# Fitting an antibody to a phage associated protein

The starting design is an antibody Fv whose heavy chain (HC) and light chain (LC) both rest against a phage associated protein.

Target: MTITHVYVVQSRETGDFLYPSDTGDVGHTPFINQAGFFFDRNEAIETALEEIGDNFIVFGFLTEM

Starting design: VH: EVQLQQSGPELVKPGASVKMSCKASGYTFTKKRMHWVKQKPGQGLEWIGYISPRLDKIKYNEKFKGKATLTSDKSSSTAYMELSSLASEDSAVYYCARDIWGLKFGYWGQGTLVTVSA VL: NIMMTQSPSSLAVSAGEKVTMSCKSSQSVLQEDSSISYLAWYQQKPGQSPKLLIYWASNRFSGVPDRFTGSGSGTDFTLTISSVQAEDLAVYYCHQYYDGNTFGGGTKLEIK

A model of the two together, with the target as the first chain:
Amino acid sequence: MTITHVYVVQSRETGDFLYPSDTGDVGHTPFINQAGFFFDRNEAIETALEEIGDNFIVFGFLTEM
Amino acid sequence: EVQLQQSGPELVKPGASVKMSCKASGYTFTKKRMHWVKQKPGQGLEWIGYISPRLDKIKYNEKFKGKATLTSDKSSSTAYMELSSLASEDSAVYYCARDIWGLKFGYWGQGTLVTVSA
Amino acid sequence: NIMMTQSPSSLAVSAGEKVTMSCKSSQSVLQEDSSISYLAWYQQKPGQSPKLLIYWASNRFSGVPDRFTGSGSGTDFTLTISSVQAEDLAVYYCHQYYDGNTFGGGTKLEIK
């Protein structure tokens, strides 16, 4: 277990967070504790642009993994 | 179920061009990048580039600039790759592959065999 | 440009044996702010398309049997098959996606 810098994406339109489904596709969840982690800010931004367009927030923080 | 159905094999002459297709189903085509990968017979894999249909963004491996042209048709959920000025070194199986969360290739088409013969 | 080197190029083992194969990158594929290496492993059975086995160096993709284990970080990576089965006959490729996309030359696994 280590302290890791992660990013999550939230839609500003819906308030939902992006997460990986069982198949690795991008899903949406209202619950932040289910949000998927990105380990690179640019990856988070590109995924958000492709999935939901430009109306999103990227949050960066430290968490134990 | 995610499926990537590629067009059939091509037998072409040197100097010609070929355009192959990759029809996607089982997901929202516009929300995912489509990658193309070359595999020469009995050899390894080489990344050609990707297209992001929603963003109309294309990125090429520098080695394939001028050789490969990537396009897509959102209405038919189909990605295309055209190879120009074909030579013997272009004989290969060409795969389309869709990335998943974390930039890795989770889904692959069955491949399109291109044979360049005089 | 990040070069990927796999070894051995081929090997043959009996069913039930443990197999280890190596993948080395010419530059680190480790994300600076995390312990995550952008390294994947693929299995390509004869006549088939590649299939994703491992991503982020050690994470098994959905449906991949527990006998497949990825390990390593930075530049040195290993794929281990703990008890090889007949259906594991394939070429195994590593893939870096840290900067562009580069595949190793493959390790061909034969059974018997």
């Amino acid at each position: 277990m280590t302290i890791t810098h992660v990013y999550v994406v939230q839609s500003r339109e819906t308030g939902d967070f992006l997460y990986p489904s069982d198949t690795g596709d991008v899903g949406h969840t209202p619950f932040i504790n289910q949000a998927g982690f990105f380990f690179d800010r640019n990856e988070a931004i590109e995924t958000a642009l492709e999935e939901i367009g430009d109306n999103f927030i990227v949050f960066g923080f430290l968490t134990e993994m | 179920e995610v499926q990537l159905q590629q067009s059939g094999p091509e037998l072409v002459k040197p100097g010609a061009s070929v355009k192959m297709s990759c029809k996607a189903s089982g997901y929202t085509f516009t929300k995912k990048r489509m990658h193309w990968v070359k595999q020469k017979p009995g050899q390894g894999l080489e990344w050609i580039g990707y297209i992001s249909p929603r963003l109309d963004k294309i990125k090429y491996n520098e080695k394939f600039k001028g050789k490969a042209t990537l396009t897509s048709d959102k209405s038919s959920s189909t990605a295309y790759m055209e190879l120009s000025s074909l030579a013997s070194e272009d004989s290969a199986v060409y795969y389309c592959a869709r990335d998943i969360w974390g930039l890795k290739f989770g889904y692959w088409g069955q491949g399109t065999l291109v044979t360049v013969s005089a | 440009n990040i070069m990927m080197t796999q070894s051995p190029s081929s090997l043959a083992v009996s069913a039930g044996e443990k197999v280890t194969m190596s993948c080395k990158s010419s530059q680190s594929v480790l994300q600076e702010d995390s312990s995550i290496s952008y390294l994947a492993w693929y299995q390509q059975k004869p006549g088939q398309s590649p299939k994703l086995l491992i991503y982020w160096a050690s994470n098994r993709f959905s449906g991949v049997p527990d006998r497949f284990t990825g390990s390593g970080s930075g530049t040195d990576f290993t794929l281990t098959i703990s008890s090889v089965q007949a259906e594991d006959l394939a070429v195994y490729y590593c893939h870096q996606y840290y900067d562009g996309n580069t595949f190793g030359g493959g390790t061909k696994l034969e059974i018997k």

Numbering is sequential along each chain, and residues without an HC or LC label belong to the target. Basic HC side chains meet an acidic helix at E46, E50 and E51. HC W101 nestles among L18, Y19, P20, V26 and G36 to F38, while the LC covers F39. All structures and binding outcomes here are computed, with no experiment behind them.

## Candidate 1

Problem: HC L55 lies against L49 and E50, and LC D33 makes a backbone hydrogen bond with H5. Would a candidate with L to P at HC position 55 and D to P at LC position 33 bind better or worse than the starting design?

Solution: Far worse, by prediction. No reliable pose emerges. Proline restricts the backbone and lacks an amide hydrogen, so either loop may be distorted.

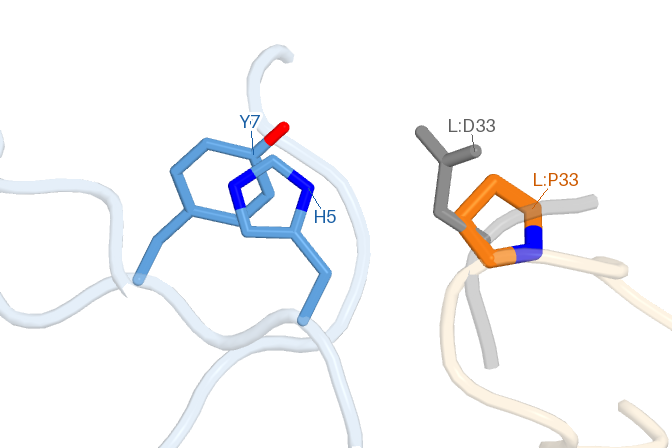
LC D33 (gray) to P (orange), overlaid on the earlier pose, with target H5 and Y7 (blue). These views use one predicted model apiece and draw its polar contacts as dashes; the description keeps to bonds found in a majority of the models.

## Candidate 2

Problem: HC R54 hydrogen-bonds to the E50 and E51 backbone, and HC I100 touches G24. Do R to E at HC position 54 and I to L at HC position 100 improve, impair or maintain binding?

Solution: They greatly impair predicted binding, leaving the pose uncertain. The acidic helix plausibly repels glutamate, though leucine may contribute.

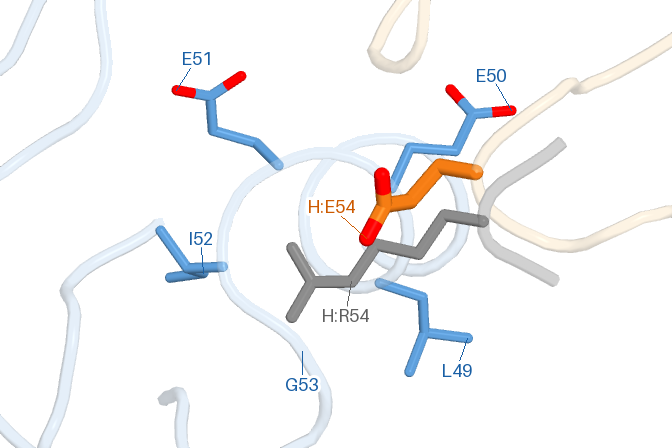
HC R54 to E, with target L49 through G53.

## Candidate 3

Problem: HC L55 contacts L49 and E50, and HC R98 forms a salt bridge with D25. Do L to Y at HC position 55 and R to I at HC position 98 enhance affinity?

Solution: No, predicted affinity falls sharply, with no dependable pose. Isoleucine cannot keep the salt bridge, and tyrosine may crowd the helix.

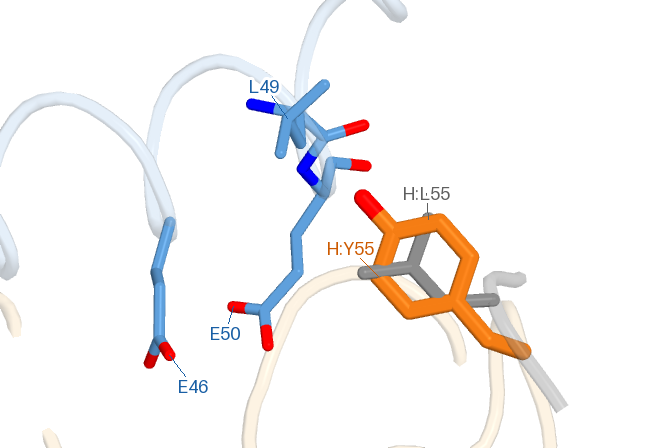
HC L55 to Y, with target E46, L49 and E50.

## Candidate 4

Problem: HC I100 touches G24, and LC Q31 hydrogen-bonds to D40. With I to V at HC position 100 and Q to A at LC position 31, would the antibody bind better or worse than the working design?

Solution: Better, as modelled, and both mutations enter the working design. Valine still meets G24, while alanine only grazes F39. HC K31 gains contact with E50, but HC W101 loses its bond to G24 and HC L103 leaves E43. These contacts do not readily explain the gain.

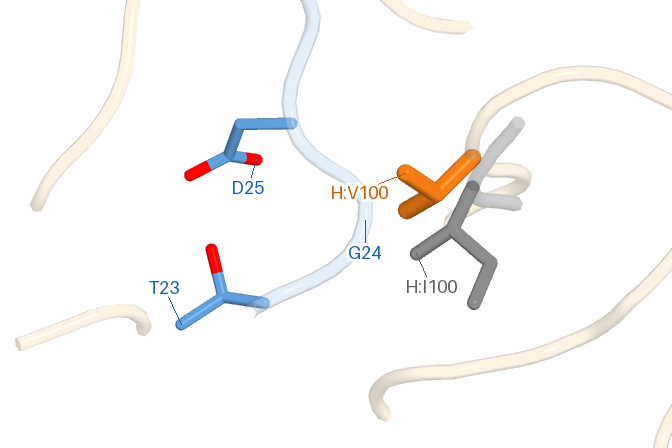
HC I100 to V, with target T23, G24 and D25.

## Candidate 5

Problem: HC K31 touches E50 and pairs with E51, and HC Y107 hydrogen-bonds to the T23 backbone. How do you expect K to A at HC position 31 and Y to Q at HC position 107 to affect binding?

Solution: Computed binding is badly impaired. Alanine touches E51 without a salt bridge, glutamine hardly reaches T23, and HC R54 loses its E51 bond. These polar losses probably add up.

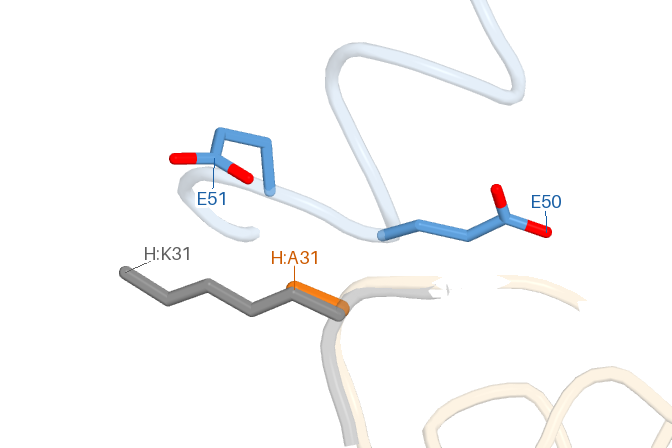
HC K31 to A, with target E50 and E51.

## Candidate 6

Problem: HC L55 rests on L49 and E50, and HC K57 pairs with E46. Do L to V at HC position 55 and K to N at HC position 57 enhance affinity?

Solution: No, expected affinity is much diminished. Valine only brushes L49, and asparagine holds no lasting contact. Both seem too short, and asparagine also lacks the charge.

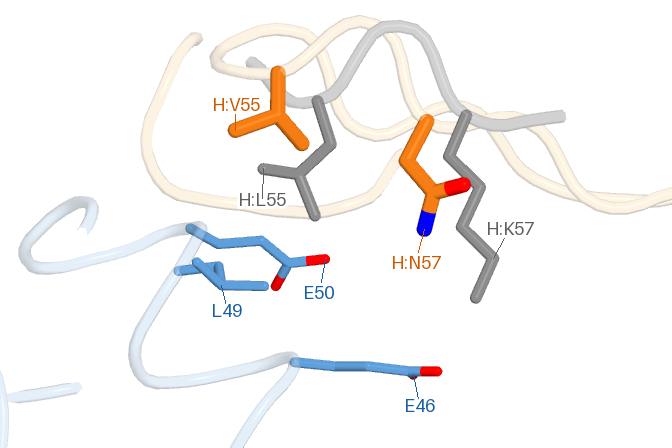
HC L55 to V and HC K57 to N, with target E46, L49 and E50.

## Candidate 7

Problem: HC K31 forms a salt bridge with E51, as HC R33 does with E46 and E50. Would K to R at HC position 31 and R to L at HC position 33 help or hurt?

Solution: Predicted binding is far worse, and the pose is unresolved. Arginine preserves the first charge, making leucine the likelier cause.

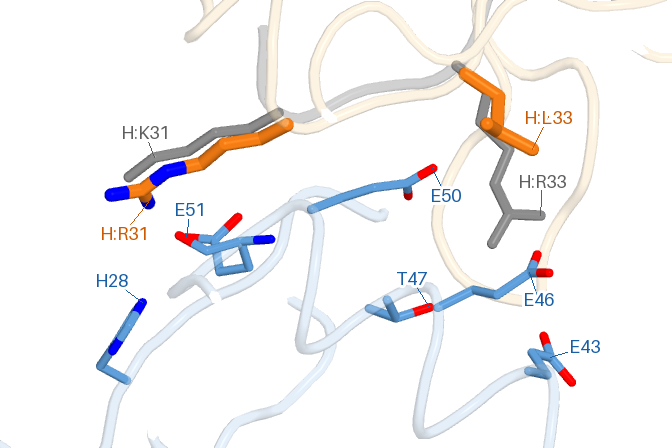
HC K31 to R and HC R33 to L, overlaid on the earlier pose, with target E46, E50 and E51.

## Candidate 8

Problem: HC R54 bonds to the E50 and E51 backbone, and LC D33 to that of H5. Do R to N at HC position 54 and D to V at LC position 33 improve, impair or maintain binding?

Solution: They severely impair modelled binding. Asparagine keeps only the E50 bond, while valine keeps the H5 bond and leans against that residue. These modest changes leave the large drop unexplained.

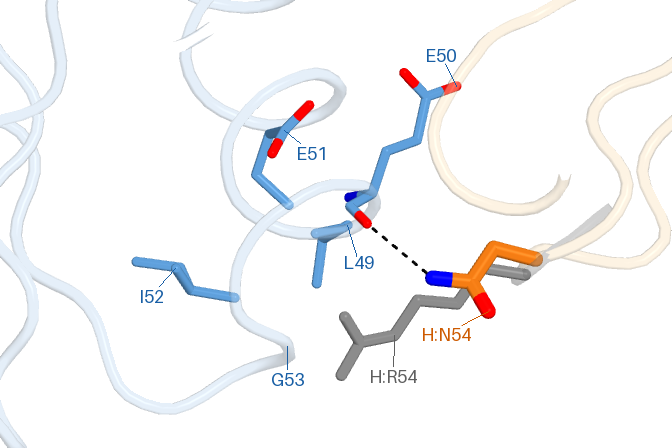
HC R54 to N, with target L49 through G53.

## Candidate 9

Problem: LC S34 grazes T4 and F39, and LC I36 sits against F39. Do S to G at LC position 34 and I to R at LC position 36 enhance affinity?

Solution: No, predicted affinity drops steeply. Neither new residue keeps contact, and hydrogen bonds from HC W101 to F37 and LC D33 to H5 disappear. Lost hydrophobic packing and glycine's flexibility may unsettle the loop.

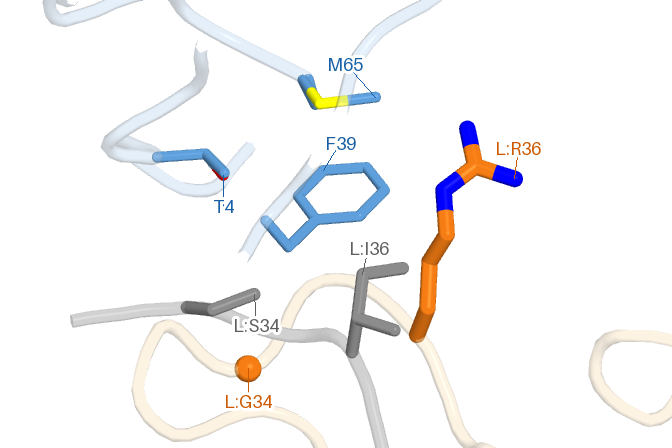
LC S34 to G and LC I36 to R, with target T4, F39 and M65.

## Candidate 10

Problem: HC R54 bonds to the E50 and E51 backbone, and HC G102 skims E43. Would a candidate carrying R to N at HC position 54 and G to A at HC position 102 bind better or worse than the working design?

Solution: Neither; the prediction is about the same, and the working design stays. Asparagine again bonds only to E50, while alanine settles against E43. Perhaps alanine compensates here, or the LC mutation drives much of candidate 8's decline.

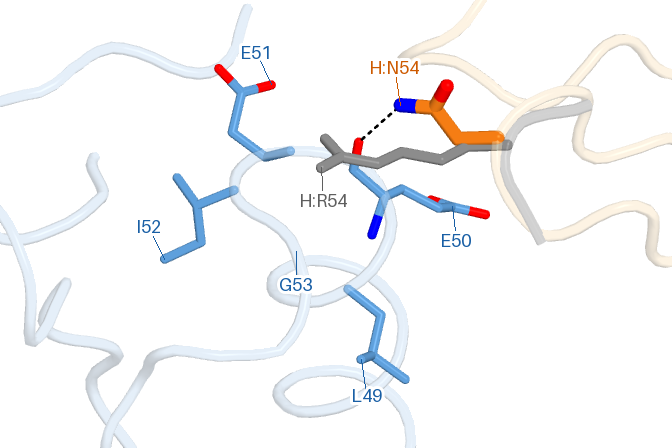
HC R54 to N, with target L49 through G53.

## Candidate 11

Problem: Neither HC K104 nor LC G100 consistently touches the target. How do you expect K to V at HC position 104 and G to D at LC position 100 to affect binding?

Solution: Predicted binding improves, and both mutations join the working design. Neither makes steady contact, but HC W101 regains its G24 bond, and HC L103 and LC Y38 return to E43, although some packing against E50 is lost. The benefit may come indirectly, through loop shape.

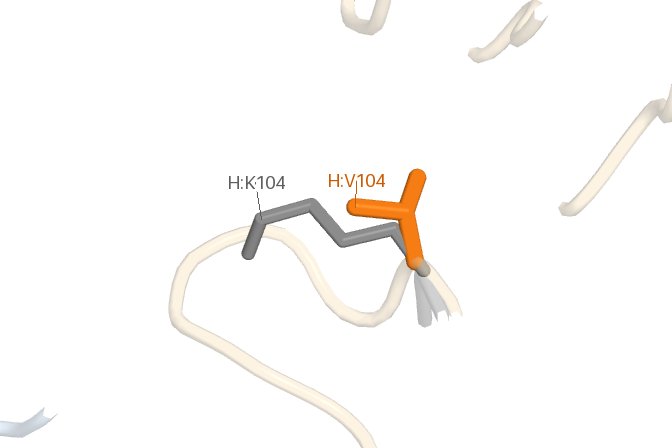
HC K104 to V, with no target residue near enough to draw.

## Candidate 12

Problem: LC S34 brushes T4 and F39, while LC S35 touches T2 and hydrogen-bonds to T4. Do S to I at LC position 34 and S to F at LC position 35 enhance affinity?

Solution: No, computed affinity is far lower. Isoleucine presses against T4 and F39, and phenylalanine against T2, but hydrogen bonds to T4, H5 and F37 vanish, as does LC Y38's to E43. The added bulk probably displaces neighbouring contacts.

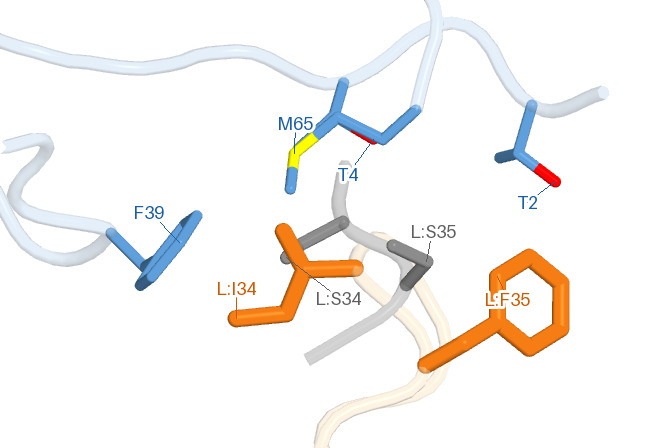
LC S34 to I and LC S35 to F, with target T2, T4 and F39.

## Candidate 13

Problem: LC E32 grazes H5, and LC N59 has no regular target partner. After E to P at LC position 32 and N to T at LC position 59, would the antibody hold the target more tightly or less?

Solution: Neither, by prediction, so the pair is not kept. Proline lightly meets H5, F39 and D40, and threonine finds no partner. Both positions appear peripheral.

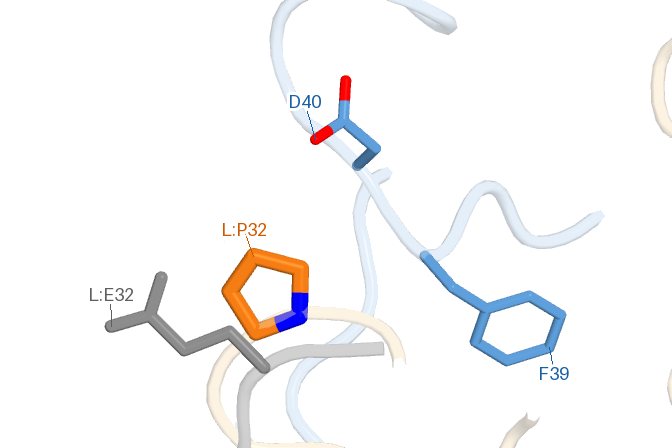
LC E32 to P, with target F39 and D40.

## Candidate 14

Problem: HC D99 makes no persistent target contact, and LC E32 skims H5. Do D to P at HC position 99 and E to P at LC position 32 improve, impair or maintain binding?

Solution: They maintain predicted binding, and the working design is unchanged. The prolines engage as little as their predecessors, which may explain the tolerance. HC W101 adds packing with F37 and LC Y38 with F39, without evident benefit.

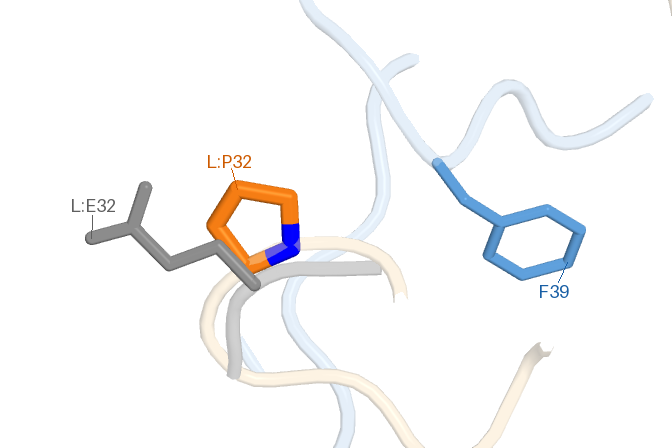
LC E32 to P, with target F39.

## Candidate 15

Problem: HC R33 pairs with E46 and E50, and HC L55 covers L49 and E50. Do R to D at HC position 33 and L to G at HC position 55 enhance affinity?

Solution: No, modelled affinity is greatly diminished. Both positions disengage, and HC S52 and HC R54 lose their E50 bonds. The helix probably repels aspartate, and glycine has no side chain to pack.

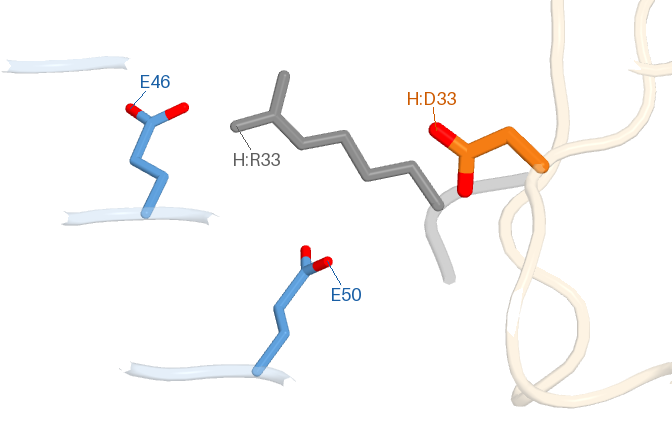
HC R33 to D, with target E46 and E50.

## Candidate 16

Problem: HC G102 only just reaches E43, as LC E32 does H5. Would G to S at HC position 102 and E to P at LC position 32 help or hurt?

Solution: Neither; expected binding is similar, and the pair is not kept. Serine makes no stable contact and proline brushes F39, so little seems at stake.

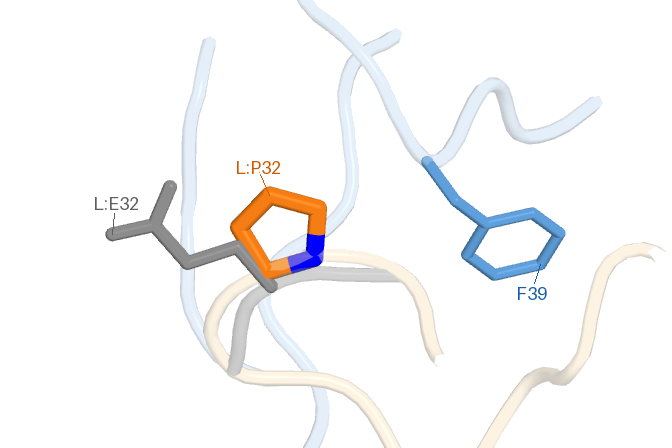
LC E32 to P, with target F39.

## What the target wants

Candidate 11 is the best design, predicted to bind far better than the start. It carries HC V100, HC V104, LC A31 and LC D100.

Final design: VH: EVQLQQSGPELVKPGASVKMSCKASGYTFTKKRMHWVKQKPGQGLEWIGYISPRLDKIKYNEKFKGKATLTSDKSSSTAYMELSSLASEDSAVYYCARDVWGLVFGYWGQGTLVTVSA VL: NIMMTQSPSSLAVSAGEKVTMSCKSSQSVLAEDSSISYLAWYQQKPGQSPKLLIYWASNRFSGVPDRFTGSGSGTDFTLTISSVQAEDLAVYYCHQYYDDNTFGGGTKLEIK

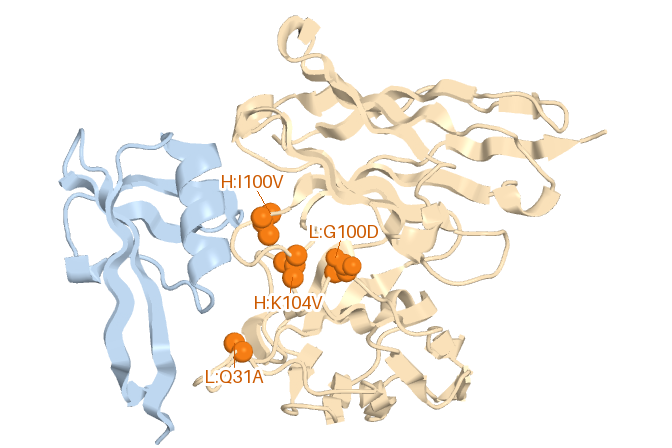
The final complex, with the target pale blue, the binder pale orange and mutated side chains as orange spheres.

The predictions favor positive charge facing the target's acids: HC K31, HC R33 and HC K57 along the helix, and HC R98 at D25. They also favor fitted hydrophobic contacts, with HC L55 against L49 and LC I36 against F39. HC W101, never mutated, supplies a broad aromatic contact, while the small serine side chains at LC 34 and 35 appear to preserve nearby hydrogen bonds.

Because mutations come in pairs, these individual roles are inferences. The predictions argue against acids facing the helix, removing salt bridges, shortening HC L55 and adding bulk near T2 and T4. They favor keeping those contacts while adjusting nearby loop positions that touch the target lightly or not at all.